Designing a nanobody against a Roseobacter DUF4123 domain-containing protein

Target sequence: MSNDLASLFPHDPVKAQRDDRLRTLLFDLPDTADGDPIRSYLLLDAAAAPEIATYALAFPEPASCLFDGDAYEDLADVAPWVIQIDPFGDALDWYLDRGWGQNWGVFVQTALPLARLKTRLKSHLYVSSEDQGKMFFKFYRPRTLRDYLHAFEPEQLSNFFFKLEAYVVEGADVNEAMKFSCDTEGSLLRETLNLRPDA

Starting nanobody, numbered sequentially along the chain: QVQLQESGGGLVQAGGSLRLSCAASRSTSRYFDVNWYRQPPGMQRELVATINLFGDTNYADSVKGRFTISRDRARNTVYLQMNSLKPEDTGVYYCNAEDYDFRSDTIDSYWGQGTQVTVSS

Modelled complex:
Amino acid sequence: MSNDLASLFPHDPVKAQRDDRLRTLLFDLPDTADGDPIRSYLLLDAAAAPEIATYALAFPEPASCLFDGDAYEDLADVAPWVIQIDPFGDALDWYLDRGWGQNWGVFVQTALPLARLKTRLKSHLYVSSEDQGKMFFKFYRPRTLRDYLHAFEPEQLSNFFFKLEAYVVEGADVNEAMKFSCDTEGSLLRETLNLRPDA
Amino acid sequence: QVQLQESGGGLVQAGGSLRLSCAASRSTSRYFDVNWYRQPPGMQRELVATINLFGDTNYADSVKGRFTISRDRARNTVYLQMNSLKPEDTGVYYCNAEDYDFRSDTIDSYWGQGTQVTVSS
């Protein structure tokens, strides 16, 4: 009688609907204009929860820390980590169960393979300001993306999104996602996506 | 609270060399970008050299090729090696650390009290 505990506890249909909508947003993607397939990657802030650095390399999915060398050795437990996710892979399941709505990280949509994506993302950790010189930019935090991208000049935005199609991030409400992208003129495009259309 | 102490300033003839040190009071060098500024007499403070947490360096044009910034993580100290010194390098040199607290959204900035460099012609 207890050989299937999952059948004894009803699943959360609200969470299931949210997860299905997120999977569609993340994986039902067009090719680039050049015909290259676009993938979704999960970019996590290890400082948000101790389990992130513990599990970042524990899944079958390819993953990498954005820090290398001495910075990796010293800071991996608070660093940004990127994971190549599958629609029904263990890494995405873990994140949807534990991390969504918890300010753990963002999704990045790109045709770049993981190694090239890592190099590109590293180049965004320091951004230039004509008034203040360089600034460390924690773009891998949902609140930071929501709060600061609008302040970038068009050239800065075009550079930030070069070879990166979009960022998808939790909204202020767990039933919303936000998608950020950049048009050809360097203007920020922002969409709010309802994860509970039946409510 | 981080405390920064500069040392290594002094009087030197043009063409000479000095090495400035910026020592931090705690094991904070793993989280800090470190910057050297200078304030020439009667002028505003200006950026001279930077080293970020990855070890990437940047220099003001007026000092490129003459100054080198480096970090010794074991001693919790950042150095500014100043070669081929000119009278226009005269000023008070300050180290500044920007603490990017990776567990919060805060950036704290710490300044040393400065060390005088005087380059005689």
């Amino acid at each position: 009688m207890s050989n299937d505990l999952a059948s004894l506890f009803p699943h959360d249909p609200v969470k299931a609907q949210r997860d299905d909508r997120l999977r569609t947003l993340l994986f039902d993607l067009p090719d680039t204009a050049d015909g290259d397939p676009i993938r979704s990657y999960l970019l996590l802030d290890a400082a948000a929860a101790p389990e992130i650095a513990t599990y970042a390399l524990a899944f079958p999915e390819p993953a990498s820390c954005l820090f290398d060398g001495d910075a990796y050795e010293d800071l991996a437990d608070v660093a940004p980590w990127v994971i190549q996710i599958d629609p029904f892979g263990d890494a995405l399941d873990w994140y949807l169960d534990r991390g969504w709505g918890q300010n753990w990280g963002v999704f990045v949509q790109t045709a770049l393979p993981l190694a090239r994506l890592k190099t590109r993302l590293k180049s965004h950790l320091y951004v230039s300001s004509e008034d203040q010189g360089k600034m460390f930019f924690k773009f891998y935090r949902p609140r930071t993306l929501r709060d600061y991208l609008h302040a970038f000049e068009p050239e800065q935005l075009s550079n930030f999104f070069f070879k990166l199609e979009a960022y998808v991030v939790e909204g202020a409400d767990v039933n919303e996602a936000m998608k950020f992208s950049c048009d050809t003129e360097g203007s920020l495009l922002r969409e709010t996506l309802n994860l509970r259309p039946d409510a | 609270q981080v405390q920064l102490q500069e040392s290594g300033g002094g009087l030197v003839q043009a063409g000479g060399s000095l090495r400035l040190s910026c020592a931090a009071s705690r094991s904070t060098s793993r989280y800090f970008d470190v910057n050297w500024y200078r304030q020439p007499p009667g002028m505003q403070r200006e950026l001279v050299a930077t080293i970020n947490l990855f070890g990437d360096t940047n220099y003001a044009d007026s000092v490129k090729g003459r100054f080198t910034i480096s970090r010794d993580r074991a001693r919790n100290t950042v150095y500014l090696q100043m070669n081929s010194l000119k009278p226009e390098d005269t000023g008070v040199y300050y180290c500044n650390a920007e603490d990017y607290d990776f567990r919060s959204d805060t950036i704290d900035s710490y300044w040393g009290q400065g060390t005088q460099v005087t380059v005689s012609s």

All structures and effects on binding described here come from computation, not experiment.

1. What is the predicted binding outcome of N52V with F102Q? A large reduction relative to the parent, the best design so far, and no reliable pose emerges. In the parent, the binder's Asn52 (CDR2) rests on the target's Tyr126. Its Phe102 (CDR3) lies against target Phe67, Leu75, Val78 and Phe136 and makes a backbone hydrogen bond to Arg141. Polar glutamine plausibly suits that greasy patch poorly, though either replacement could be responsible.

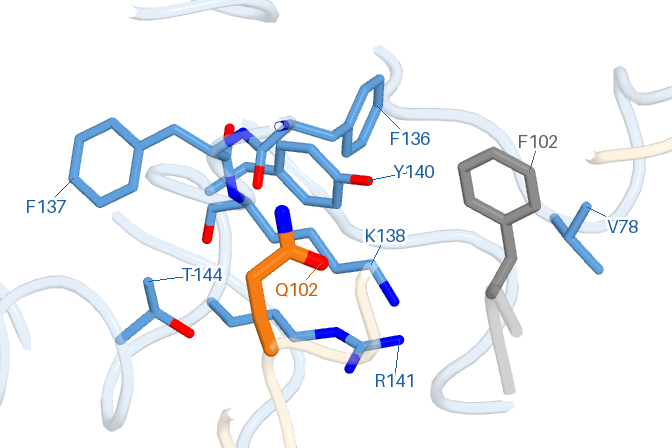
F102Q, laid onto the parent's pose, near target Val78, Phe136 and Arg141, with the old side chain gray, the new one orange and target residues blue. In every panel, a dashed line is a polar contact in that particular model; a bond that most other predictions lack is treated as absent in the text.

2. Is the F32L variant expected to bind worse? No, about equally, and the parent stays. Neither phenylalanine nor leucine at this CDR1 position touches the target consistently, which may explain the indifference. The binder's Arg30 loses its packing against target Asp74 at no evident cost.

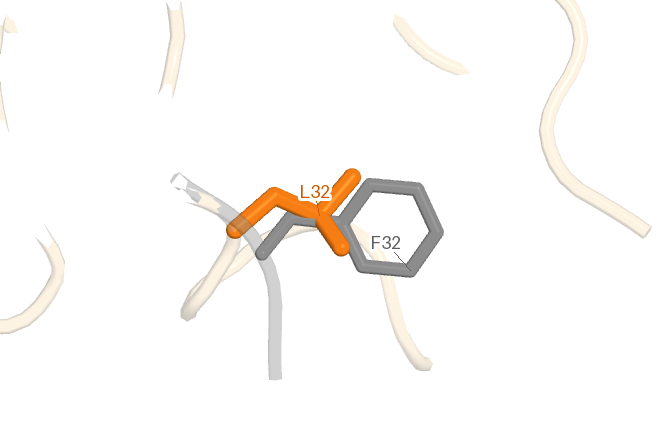
F32L, with no target residue close enough to be drawn.

3. Are R30L, Y100F, D101N and F102S together likely to harm binding? Yes, likely harmful. The pose shifts, and binder Phe100 takes over the hydrophobic target patch that little Ser102 no longer covers. Leu30 gives up arginine's contacts with target Asp74 and Leu75, while Asn101 trades a backbone hydrogen bond to target Lys138 for packing on Val78. Binder Arg103 loses its salt bridge to target Asp77, and binder Asp105 switches from Arg141 to Arg143. Refilling the patch from another position apparently cannot offset these losses.

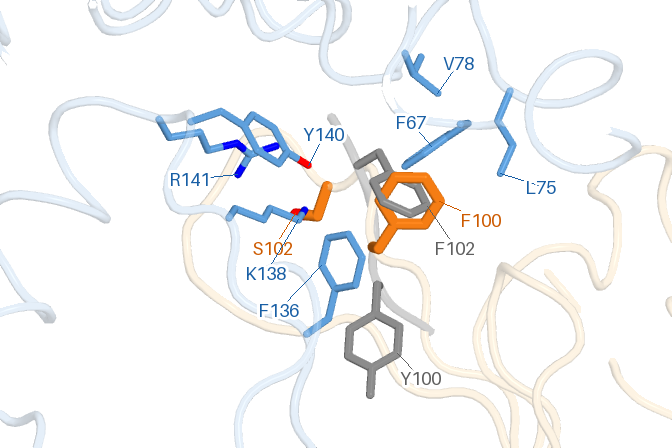
Y100F and F102S beside target Phe67, Leu75, Val78 and Phe136.

4. True or false: Y100M with F102L would cost the binder some predicted binding. False; it gains, and this variant becomes the parent. In CDR3, Met100 keeps tyrosine's contact with target Phe136 and also reaches Tyr126, while Leu102 preserves phenylalanine's contacts. Flexible methionine may fit the target's rings better, but the replacements are not tested apart. Position 102 evidently can work without a ring.

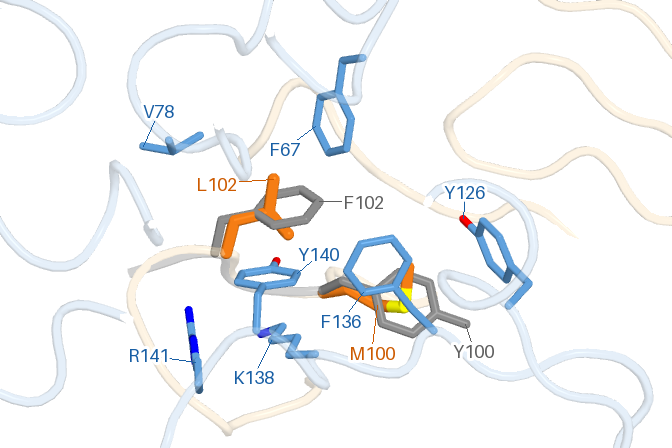
F102L and Y100M beside target Phe67, Val78, Tyr126 and Phe136.

5. What do Y31F, D33S, F54L and L102F together do to predicted binding? They improve it, and all are carried forward. The restored Phe102 adds target Lys138 to leucine's contacts. Leu54 in CDR2 keeps target Phe67, Leu125 and Tyr126 but lets go of Ala71 and Phe136. In CDR1, Phe31 leaves target Leu75 and Ser33 leaves Tyr126, yet the loop finds other holds: Ser27 hydrogen-bonds to target Asp74, Ser29 touches Asp70, and the Phe32 backbone bonds to Tyr126. These gains may outweigh the loss of backbone bonds from binder Asp101 and Ser104 to target Lys138, though no single replacement can be credited.

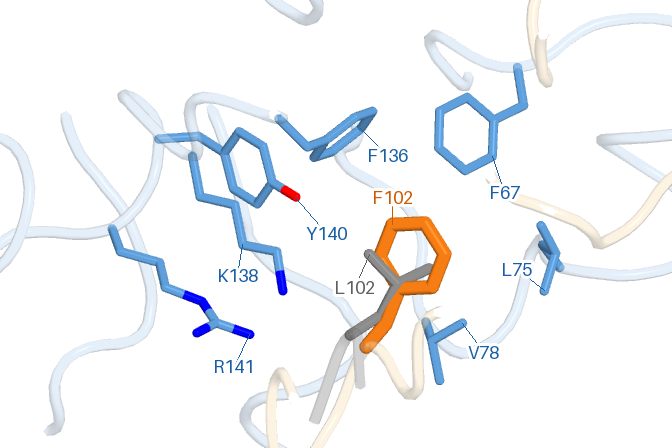
L102F beside target Phe67, Leu75, Val78, Phe136 and Lys138.

6. Is the variant with L53I and M100F expected to bind worse? Yes, far worse, with no dependable placement on the target. The parent's Leu53 (CDR2) nestles against target Phe67, Leu75 and Tyr126, with a backbone hydrogen bond to the last, and its Met100 touches target Phe136. Both replacements remain hydrophobic, so shape may be the difficulty: isoleucine branches nearer the backbone, and phenylalanine is stiffer than methionine.

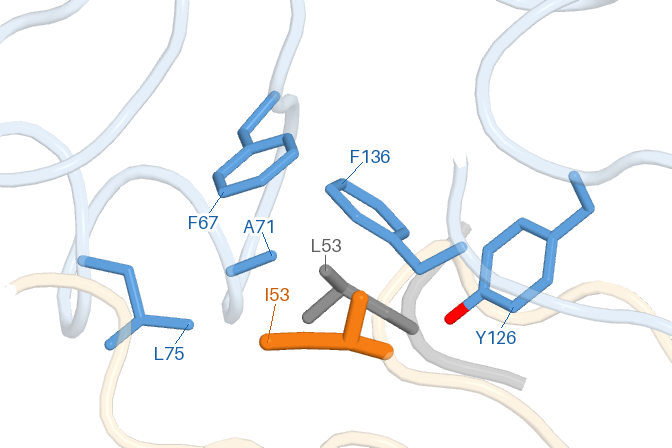
L53I beside target Phe67, Ala71, Leu75, Tyr126 and Phe136.

7. Is F32M with D105L likely to be harmful to binding? Yes, likely harmful. Met32 keeps the backbone bond to target Tyr126 and the contact with Phe136, but not the ring's packing on Tyr126 and Met135. In CDR3, Leu105 still touches target Lys138 but cannot form aspartate's salt bridges to Lys138 and Arg141. Binder Phe102 also loses its hold on those residues. The missing charge is a reasonable suspect, although this pair does not isolate it.

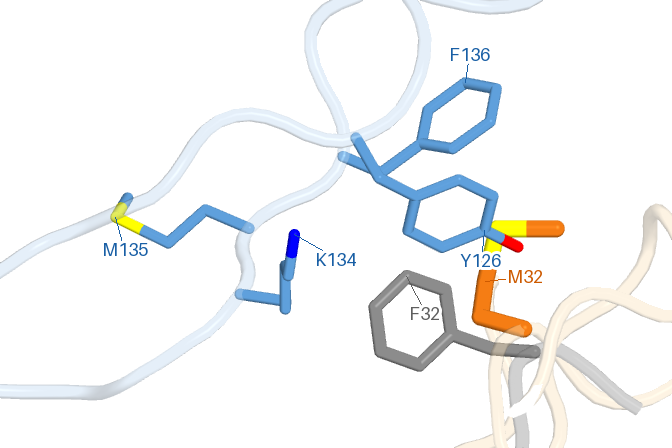
F32M beside target Tyr126, Met135 and Phe136.

8. True or false: D105F alone would cost the binder some predicted binding. True, binding is lost. The ring lies against target Phe136, Lys138 and Arg141, but the salt bridges disappear. Binder Arg103 gains a backbone bond to target Arg141 while losing its salt bridge to Asp77. Extra packing seems a poor substitute for a negative charge beside basic side chains.

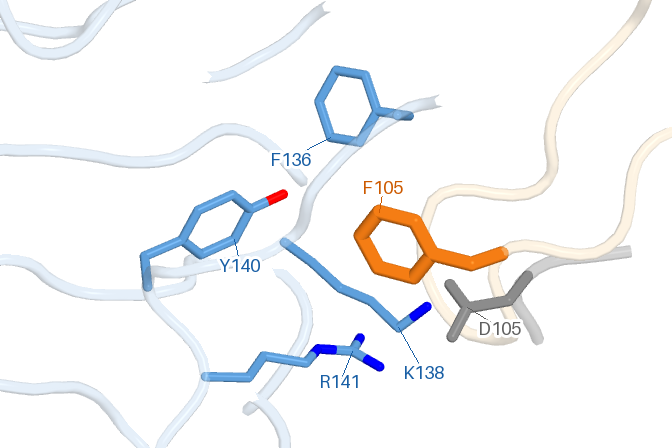
D105F beside target Phe136, Lys138 and Arg141.

9. What is the predicted binding outcome of D105Q? A reduction. Glutamine touches target Lys138 and hydrogen-bonds to the Phe136 backbone, but forms no salt bridge. Binder Phe102 loses target Lys138 and Arg141, and binder Arg103 loses Asp77, although framework Arg73 newly pairs with target Asp70. Polarity without charge appears insufficient at 105.

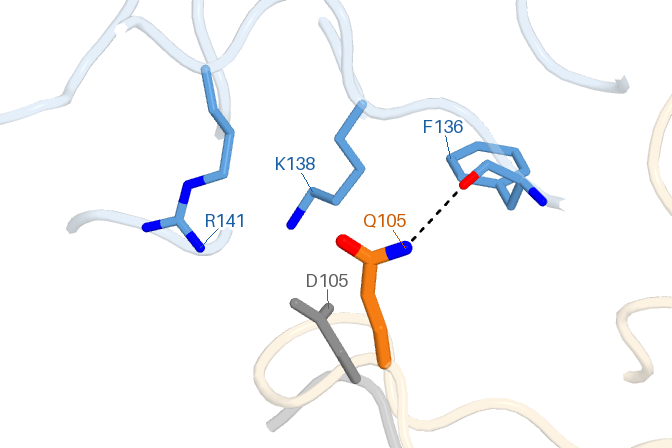
D105Q beside target Phe136, Lys138 and Arg141.

10. Is the D105I variant expected to bind worse? Yes, worse. Isoleucine makes no lasting contact with the target. Binder Ser104 regains a backbone bond to target Lys138, but binder Phe102 stops packing there and Arg103 again parts from target Asp77. Aromatic, polar and aliphatic replacements all fall short, suggesting that Asp105 both supplies charge and steadies CDR3.

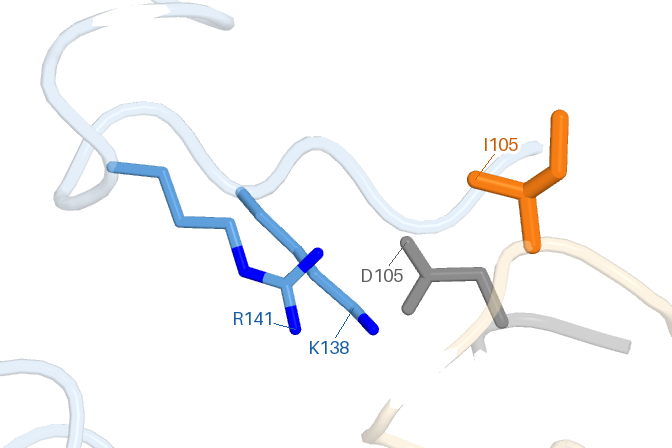
D105I near target Lys138 and Arg141.

11. Is F32L with L53Q likely to harm binding? Yes, likely very harmful. Leu32 keeps the backbone bond to target Tyr126 and the contact with Phe136, shedding the packing on Tyr126 and Met135. Gln53 hydrogen-bonds to target Tyr126 but abandons leucine's packing on Phe67, Leu75 and Tyr126, probably because an amide matches that nonpolar surface badly. New contacts from binder Arg73 to target Asp70 and from binder Met100 to Lys138 do not compensate.

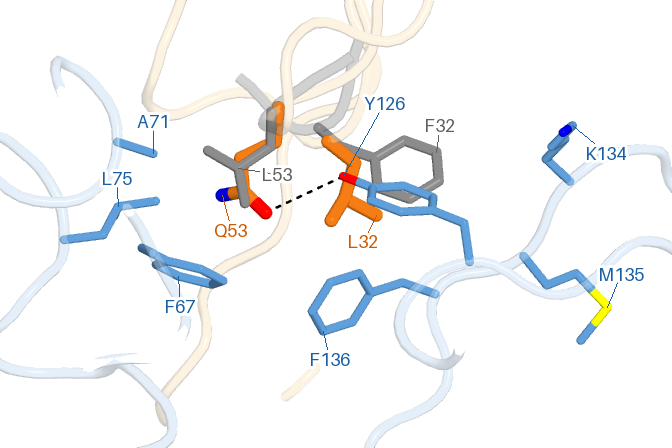
L53Q and F32L beside target Phe67, Leu75, Tyr126 and Phe136.

12. True or false: F32L alone would cost the current parent some predicted binding. False; it gains, and Leu32 is carried forward. Its contacts match those in variant 11, and binder Met100 again reaches target Lys138. The smaller side chain may let neighboring loops settle, but the contacts do not clearly explain the gain. The result points to L53Q as the damaging replacement in variant 11. It also shows that context matters, since F32L was neutral in variant 2, when position 32 made no consistent contact.

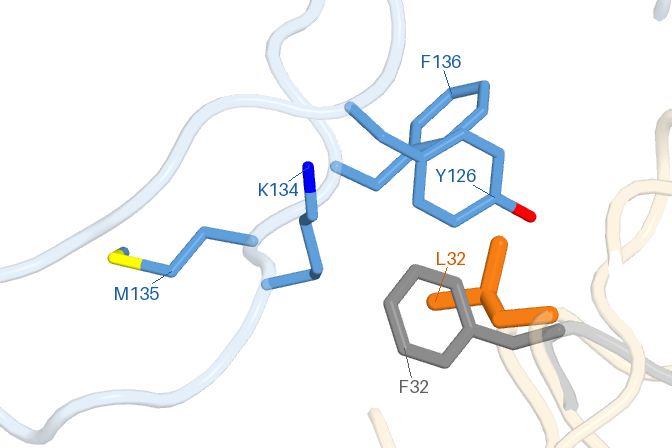
F32L beside target Tyr126, Met135 and Phe136.

13. What is the predicted binding outcome of L53I, L54F, M100Y and R103Y together? A reduction. Ile53 retains only target Leu75 from leucine's broad footprint, and Phe54 reaches nothing new. Tyr100 keeps target Phe136 but loses Lys138. Tyr103 in CDR3 still covers target Ala47 and Val78 but lacks the charge to pair with Asp77. The backbone bonds from binder Leu32 to target Tyr126 and from Phe102 to Arg141 also vanish. Despite some new CDR1 contacts, the grip seems to loosen in several places, so blame cannot be assigned.

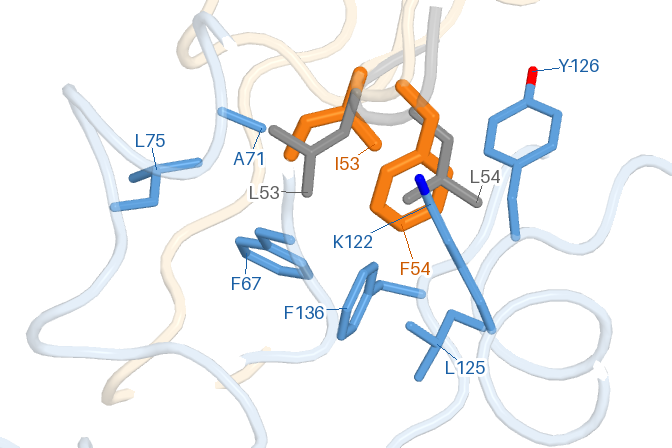
L54F and L53I beside target Phe67, Leu75, Lys122, Leu125 and Tyr126.

14. Is the variant with only L53I expected to bind worse? No, about equally, and the parent keeps leucine. Isoleucine no longer packs against target Ala71, Tyr126 or Phe136, but holds Phe67, Leu75 and the backbone bond to Tyr126, which is apparently enough. The losses in variants 6 and 13 therefore probably involve the accompanying replacements, which in both cases include a ring at binder position 100.

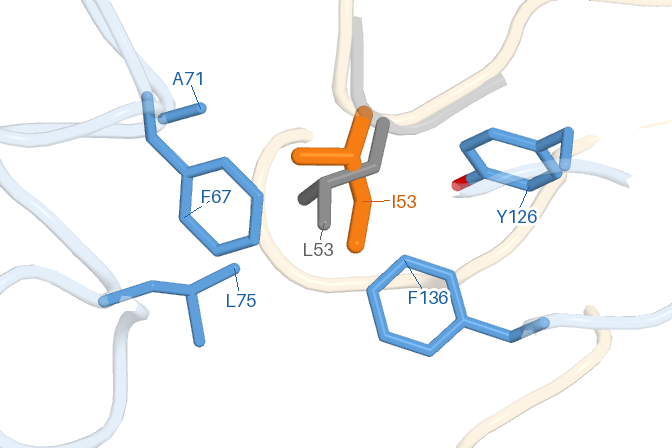
L53I beside target Phe67, Ala71, Leu75, Tyr126 and Phe136.

15. Are S27R, F102M, R103L and D105Y together likely to harm binding? Yes, likely very harmful, and no trustworthy pose is found. The replacements remove the serine that bonds to target Asp74, the ring on the hydrophobic patch, and the charges that pair with target Asp77, Lys138 and Arg141. Losing Asp105 was already unfavorable alone; the share of the others is unknown.

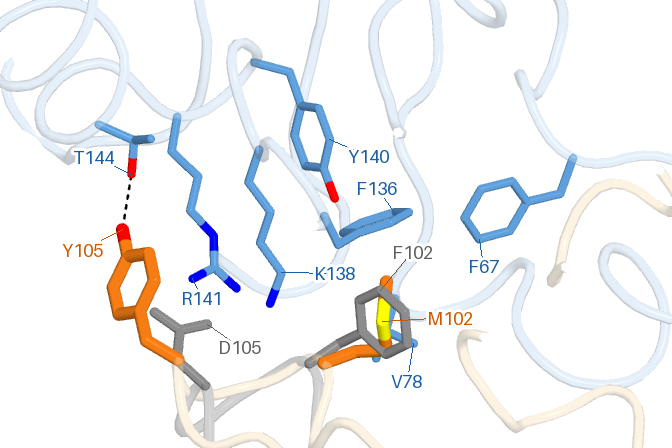
F102M and D105Y near target Phe67, Val78, Phe136, Lys138 and Arg141.

The best design is variant 12, which carries Y31F, F32L, D33S, F54L and Y100M. It is predicted to bind far better than the starting nanobody, with a confidently modelled interface.

Final sequence: QVQLQESGGGLVQAGGSLRLSCAASRSTSRFLSVNWYRQPPGMQRELVATINLLGDTNYADSVKGRFTISRDRARNTVYLQMNSLKPEDTGVYYCNAEDMDFRSDTIDSYWGQGTQVTVSS

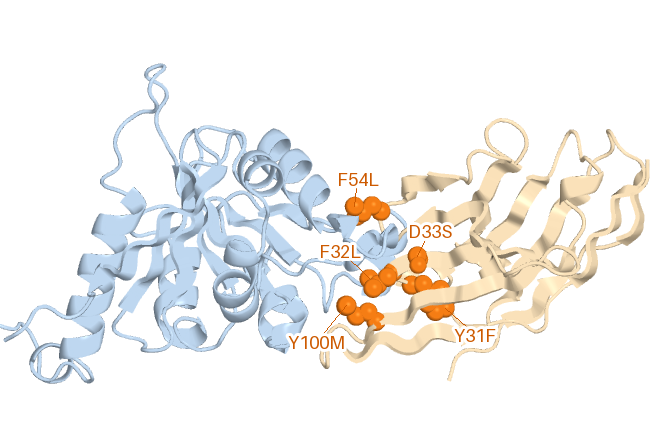
The final complex, with the target pale blue, the binder pale orange and side chains that differ from the start as orange spheres.

Against this target, the predictions favor hydrophobic side chains over Phe67, Leu75, Val78, Tyr126 and Phe136. On the binder, that means leucine or isoleucine at 53 and phenylalanine or leucine at 102, supported by Leu32, Leu54 and Met100, though the last two improved designs only alongside other replacements. Backbone hydrogen bonds from binder positions 32 and 53 to target Tyr126, and from 102 to Arg141, accompany this packing.

Around that core, the predictions favor complementary charge. The evidence is clearest for binder Asp105, facing target Lys138 and Arg141. Binder Arg103 pairs with target Asp77, while binder Ser27, Arg30 and Arg73 engage Asp74, but none of these is tested alone. The modelled results argue against an uncharged residue at 105 and glutamine at 53 and, more tentatively, against a polar residue at 102 or a ring in place of Met100.